Student: The target is an FHA domain-containing protein from Bacteroidales: MKLLKIGSSSSSNIVLNSEFVSSHHAEILLLDSGEIILEDKNSTNGTFVGGKKITPNKEVTLNSAAF

The starting nanobody is: QVQLQESGGGTVQPGGSLKLSCSAAPEFGFIIFAVGWFRQAPGQEREFVAGIDLFDGSTYYADSVKGRFTISRDNAMNAVYLQMNSVKAEDTAVYYCAAAVINLGPPTARGYDYWGQGTQVTVSS

Co-folded model of the target and the binder:
């Protein structure tokens, strides 16, 4: 299980230097099962998957095998 | 934007090998979490071939290609490859690279799936 912080802060695991990205924008949790859990951390401009805004502070499971 | 470019298509003899490449150049605010290869033969629906999860490297294959095709990635080059071995006539198709993304941006949607233009693979004797 591995946690990745995503944001514009230099302390993030994935650093995105964009004016539209919050300092602590989102988190990804990589489960040992291979599942990917995404959570928007109440970012200013939101987090989108497949064109749809995900609910802030709510875990969303991403399934890469569903290609 | 995520820009995908396939390369490596061409003509190959049955039983031969071919390697396809997909390069991705994501802009800031996009995270690619998966890349897949799909194919479409004339008169057929587009079908999944192989996929790779970019966070942990997990791979997935359609039953029709298991044991013959291998998907892999080059972490340094933002490239994903499809190694096609022991090719058959039924593998003749246009092969498409596709990316699944997370968009960290404005409310207007930028996080939908992205597809390359396709590369032709022809298996003929």
């Amino acid at each position: 299980m591995k946690l990745l912080k995503i944001g514009s802060s230099s302390s993030s695991n994935i650093v995105l230097n964009s004016e539209f990205v919050s300092s602590h924008h989102a988190e990804i949790l990589l489960l040992d099962s291979g599942e990917i859990i995404l959570e928007d951390k109440n970012s200013t401009n939101g987090t989108f998957v497949g064109g749809k805004k995900i609910t802030p502070n709510k875990e969303v499971t991403l399934n890469s095998a569903a290609f | 934007q995520v820009q995908l470019q396939e390369s490596g298509g061409g003509t190959v003899q049955p039983g031969g090998s071919l390697k396809l490449s997909c390069s991705a150049a994501p802009e800031f605010g996009f995270i690619i979490f998966a890349v897949g290869w799909f194919r479409q033969a004339p008169g057929q629906e587009r079908e999944f071939v192989a996929g790779i999860d970019l966070f942990d490297g997990s791979t997935y294959y359609a039953d029709s290609v298991k044991g013959r095709f291998t998907i892999s990635r080059d972490n340094a080059m933002n490239a994903v490859y499809l190694q096609m071995n022991s090719v058959k006539a039924e593998d003749t198709a246009v092969y498409y690279c596709a990316a699944a993304v997370i968009n960290l941006g404005p409310p207007t949607a930028r996080g939908y799936d992205y597809w390359g233009q396709g590369t032709q693979v022809t298996v003929s004797s």

Tutor: All structures and binding changes here are computed predictions, not measurements.

Student: Numbering sequentially along each chain, is the A100Q variant a stronger binder than the start?

Tutor: Yes, it is predicted to be stronger, and becomes the best design so far. In CDR3, Gln100 rests against target Phe67 as alanine does. The longer side chain may fill that space better, though it gains no new partner.

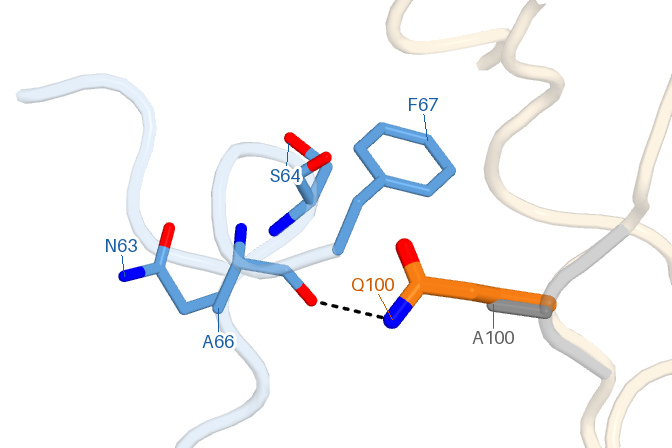
A100Q near target Asn63, Ser64, Ala66 and Phe67, with the old side chain gray, the new one orange and the target blue. The close-ups each come from a single predicted structure, whose polar contacts are dashed; a bond that most other predictions lack is treated as absent in the text.

Student: Would D56N disrupt binding?

Tutor: No, it enhances predicted binding and is kept. CDR2's Asp56 only grazes target Gly34, whereas asparagine hydrogen-bonds to that backbone, plausibly because its amide can donate a hydrogen. Binder Ile31 also picks up target Ile14.

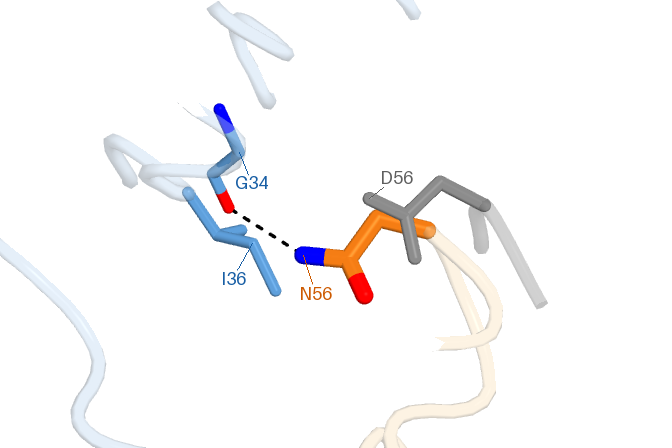
D56N beside target Gly34 and Ile36.

Student: Consider N103Q, L104F, P106G and P107E together. Do they raise, lower or preserve binding?

Tutor: They raise it in the model, and all four CDR3 mutations carry forward. Leu104 contacts target Leu16 and His25; the larger phenylalanine adds Ile6, Ala26 and Thr47. Gln103 keeps the backbone hydrogen bond to target Phe48, and binder Gly105 gains one to Gly46, although position 106 loosens from target Phe20. Better filling and a freer loop may both help, but no mutation can be credited alone.

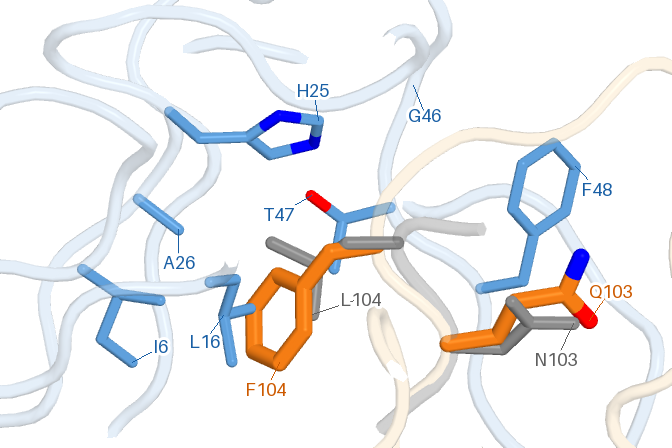
L104F and N103Q among target Ile6, Leu16, His25, Ala26, Thr47 and Phe48.

Student: Is Q103L neutral as far as binding goes?

Tutor: No, it is predicted to be detrimental, so glutamine stays. The backbone bond to target Phe48 survives, but the packing against it goes. Branched leucine perhaps lies less comfortably along that ring.

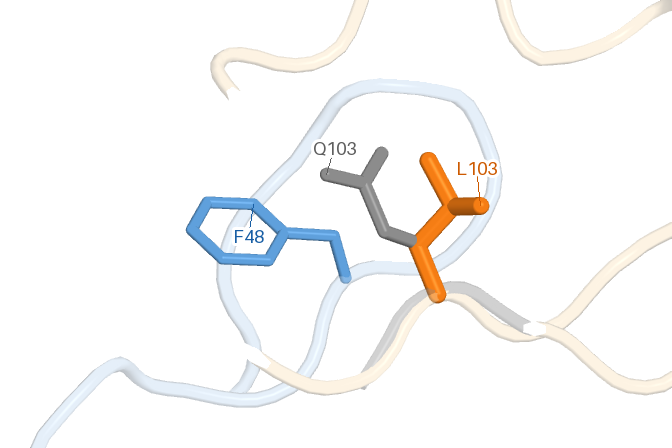
Q103L next to target Phe48.

Student: Can I order Y60E without worrying about losing binding?

Tutor: No, predicted binding drops. CDR2's Tyr60 hydrogen-bonds to target Ser64 and leans on Ala65. Glutamate loses the bond and hardly reaches Ala65, suggesting that a flexible, charged side chain replaces the ring poorly.

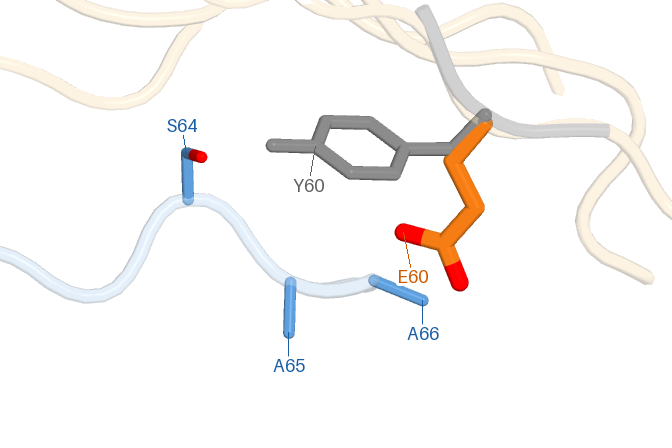
Y60E near target Ser64, Ala65 and Ala66.

Student: Is the V101W variant stronger than the best design so far?

Tutor: No, it is predicted to be equivalent and is not kept. Either residue at this CDR3 position only skims target Phe48 and Val49, so the extra bulk probably has little to grip. Nearby contacts show both gains and a loss.

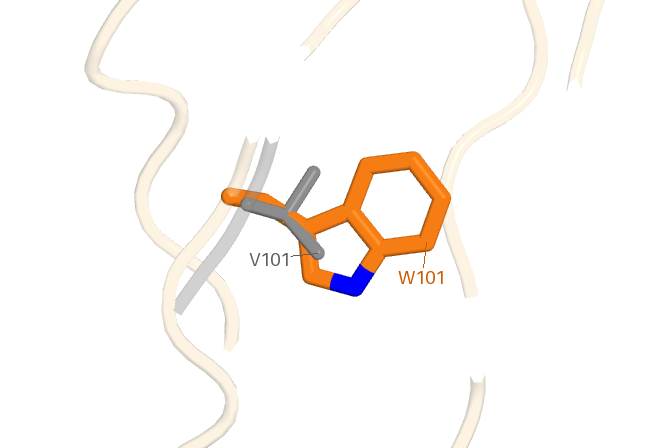
V101W, with no target residue close enough to draw.

Student: Would G105V disrupt binding?

Tutor: Yes, the model has it weakened. The backbone bond to target Gly46 disappears, and valine merely brushes target Val21. Glycine may permit a backbone shape that larger residues resist. New contacts from binder Phe28 evidently do not compensate.

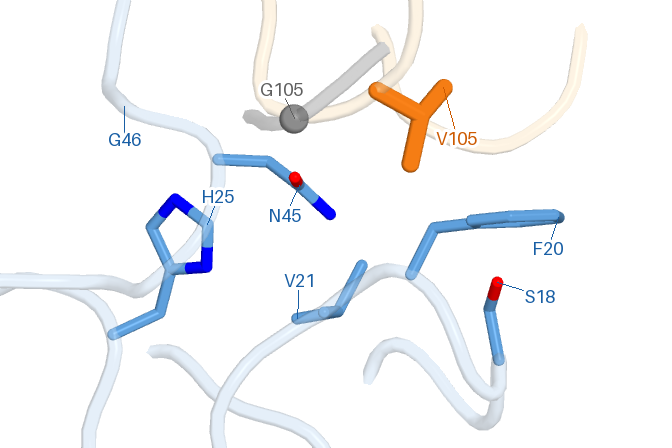
G105V near target Phe20, Val21 and Gly46.

Student: What do F33I, D53H, A98L and G106L together do to binding?

Tutor: They lower it, by prediction. CDR1's Phe33 packs against target Leu62 and Ser64, and CDR2's Asp53 hydrogen-bonds to Ser64; their replacements keep only glancing contacts. Leu98 loses a faint touch on target Phe67, while Leu106 gains packing on target Phe20. The loosening around Ser64 may outweigh that gain, but this step cannot apportion blame.

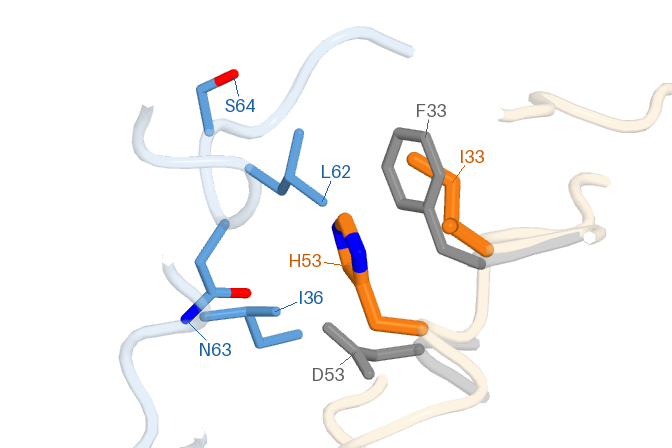
D53H and F33I near target Ile36, Leu62, Asn63 and Ser64.

Student: Is I31L a neutral change?

Tutor: No, it is predicted to be severely detrimental. CDR1's Ile31 sits against target Ile6 and Ile14, and leucine leaves both. Binder Asp53, Tyr60 and Gln103 lose contacts too. The two side chains are equally large, so the position of the branch seems to matter for seating the nanobody.

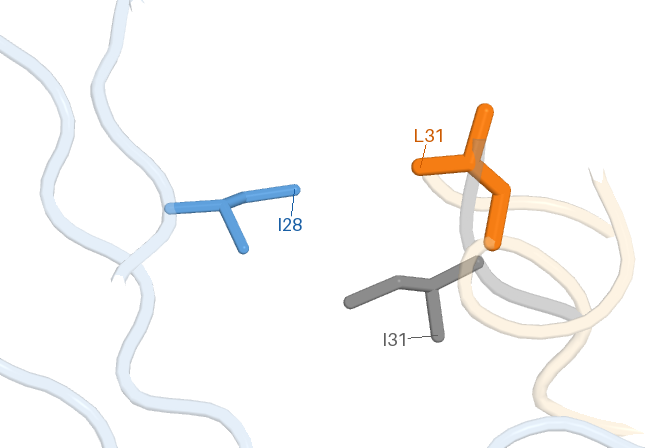
I31L near target Ile28, with the old binder laid onto the new pose.

Student: Can I safely order F28M, G29R, D53E and Y60F together?

Tutor: No, expected binding falls sharply, and the nanobody shifts on the target. In CDR1, Met28 gives up target Asn17, while Arg29 forms a backbone bond with target Phe67. Positions 53 and 60 lose their hold on target Ser64, and binder Ile31, Phe33 and Ala34 lose packing. Which mutation drives the shift is unclear.

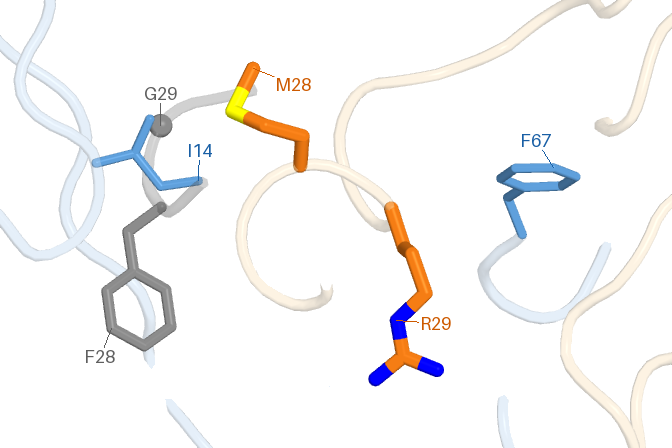
G29R and F28M with target Ile14 and Phe67, the old binder laid onto the new pose.

Student: Does Q100R make a stronger binder?

Tutor: Yes, stronger in the prediction, and it becomes the best design so far. Arginine still packs on target Phe67 and adds hydrogen bonds to the backbones of target Asn63 and Ala66. Its long reach and multiple donors probably suit those carbonyls. Binder Phe104 also gains target Leu38, while binder Tyr60 loses its bond to Ser64.

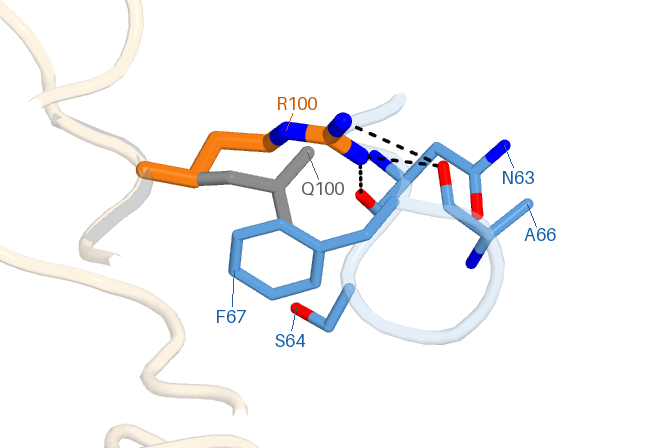
Q100R with target Asn63, Ser64, Ala66 and Phe67.

Student: Would I31L, A34I, V35P and F55L together disrupt binding?

Tutor: Yes, predicted binding suffers badly, with no reliable pose from which to read new contacts. Beforehand, CDR1's Ala34 nestles against target Ser64 and Phe67, and CDR2's Phe55 covers target Leu4, Ile28, Leu30 and Ile36. I31L is already harmful alone, and crowding at 34, a proline at 35 or a smaller residue at 55 could add to that.

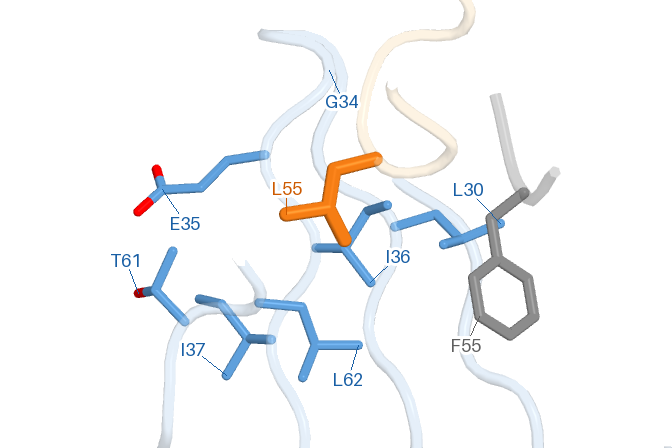
F55L near target Leu30, Ile36 and Leu62, with the variant laid onto the earlier design's pose.

Student: Consider Y60F alone. Does it raise, lower or preserve binding?

Tutor: It preserves predicted binding, and tyrosine stays. Both rings pack against target Ala65. With the Ser64 bond already gone, the hydroxyl appears dispensable.

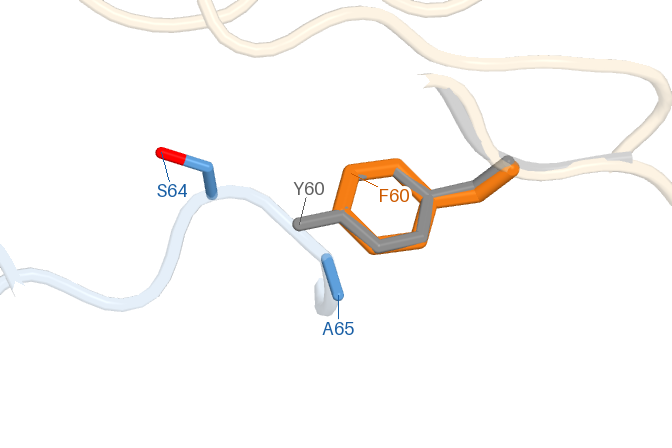
Y60F beside target Ser64 and Ala65.

Student: Is the combination of F33E, F55L, Y60L and G105Y neutral?

Tutor: No, it is strongly detrimental in the model. Glu33 loses target Ser64 and brings a charge beside target Leu62. Leu55 no longer reaches target Leu4 or Leu30, though Leu60 keeps Ala65. Tyr105 packs on target Phe20, Val21 and Asn45 but, like valine, forfeits the Gly46 bond. Any of these losses could contribute.

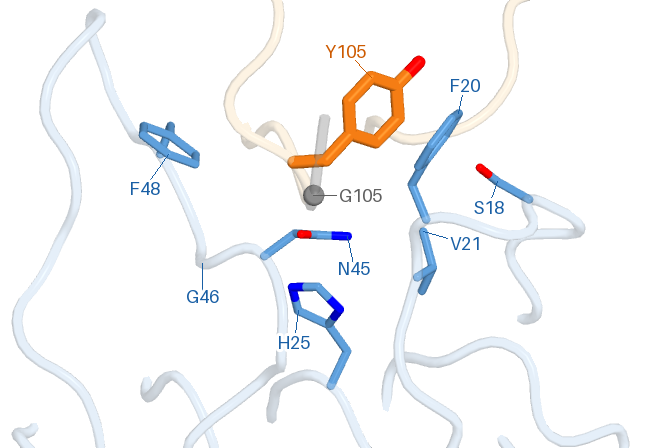
G105Y among target Phe20, Val21, Asn45 and Gly46.

Student: Can I order F28N, G29I, F33L and F104Y together without losing binding?

Tutor: No, a large drop is predicted. Asn28 gains a hydrogen bond to target Asn17, Ile29 makes only light contacts, and Leu33 and Tyr104 keep their predecessors' partners. Binder Arg100 loses its bond to target Asn63. Tyrosine's hydroxyl might be unwelcome in a largely nonpolar pocket, but the contacts do not explain so steep a fall.

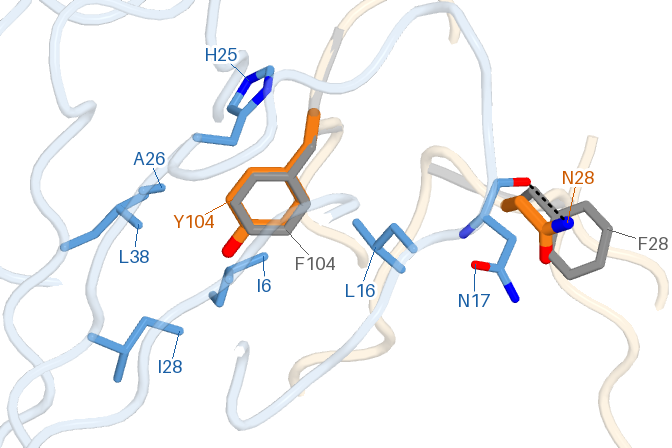
F104Y and F28N near target Ile6, Leu16, Asn17, His25 and Leu38.

Student: Is the F104W variant stronger than the best design so far?

Tutor: No, it is predicted to be much weaker. Tryptophan touches the same target residues as phenylalanine, and only binder Glu107's packing on target Phe20 goes. That hardly accounts for the loss; the larger ring may simply overfill the pocket.

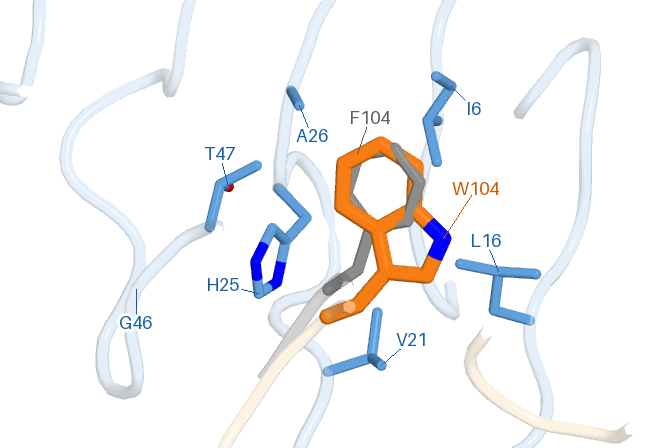
F104W among target Ile6, Leu16, His25, Ala26 and Thr47.

Student: Would I31T, Q103L, G106S and D113N together disrupt binding?

Tutor: Yes, heavily, according to the prediction. The smaller, polar Thr31 slackens against target Ile14, and Leu103 again loses packing on target Phe48. Ser106 and Asn113 contribute little or no contact, and binder Gly111 loses its backbone bond to target Gly50. Earlier steps make positions 31 and 103 the likeliest causes.

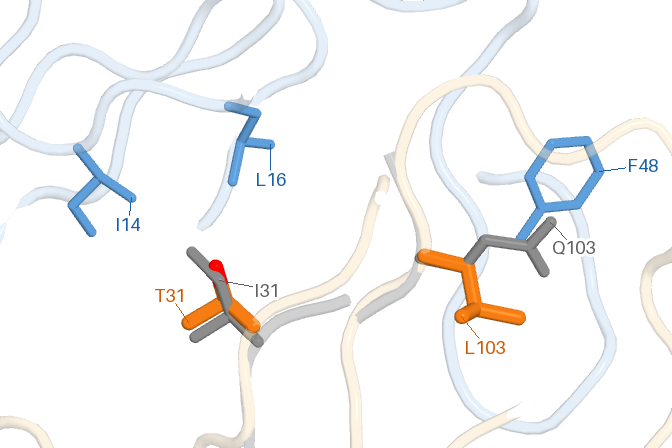
Q103L and I31T near target Ile14, Leu16 and Phe48.

Student: Consider D53E alone. Does it raise, lower or preserve binding?

Tutor: It preserves it in the model, so aspartate stays. Glutamate drops the hydrogen bond to target Ser64 but still packs there and also reaches target Ile36, perhaps an even trade.

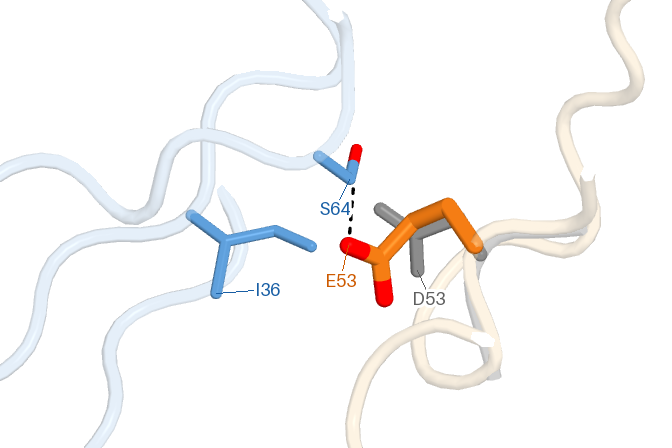
D53E with target Ile36 and Ser64.

Student: Which design is best overall?

Tutor: The one carrying D56N, A100R, N103Q, L104F, P106G and P107E. It is predicted to bind far better than the start, with a confidently modelled interface: QVQLQESGGGTVQPGGSLKLSCSAAPEFGFIIFAVGWFRQAPGQEREFVAGIDLFNGSTYYADSVKGRFTISRDNAMNAVYLQMNSVKAEDTAVYYCAARVIQFGGETARGYDYWGQGTQVTVSS

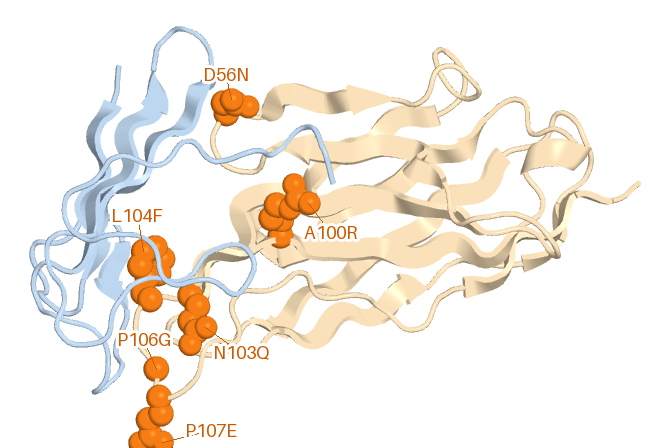
The final complex, with the target pale blue, the binder pale orange and side chains that differ from the start as orange spheres.

Student: So what does this target want from a binder?

Tutor: The predictions favor closely fitted nonpolar side chains on its strands: binder Phe104 in the pocket around target Ile6, Leu16 and His25, and binder Ile31 against target Ile14. Binder Phe55 and Phe33 cover further hydrophobic surface, though neither is changed alone.

Along the target's loops, they favor hydrogen bonds to its backbone: binder Arg100 to Asn63 and Ala66, Asn56 to Gly34, and the main chain of Gln103 and Gly105 to Phe48 and Gly46. Binder position 60 suits either tyrosine or phenylalanine, and 53 either acidic residue. The substitutions to avoid are leucine at 31 or 103, tryptophan at 104, glutamate at 60 and bulk at 105.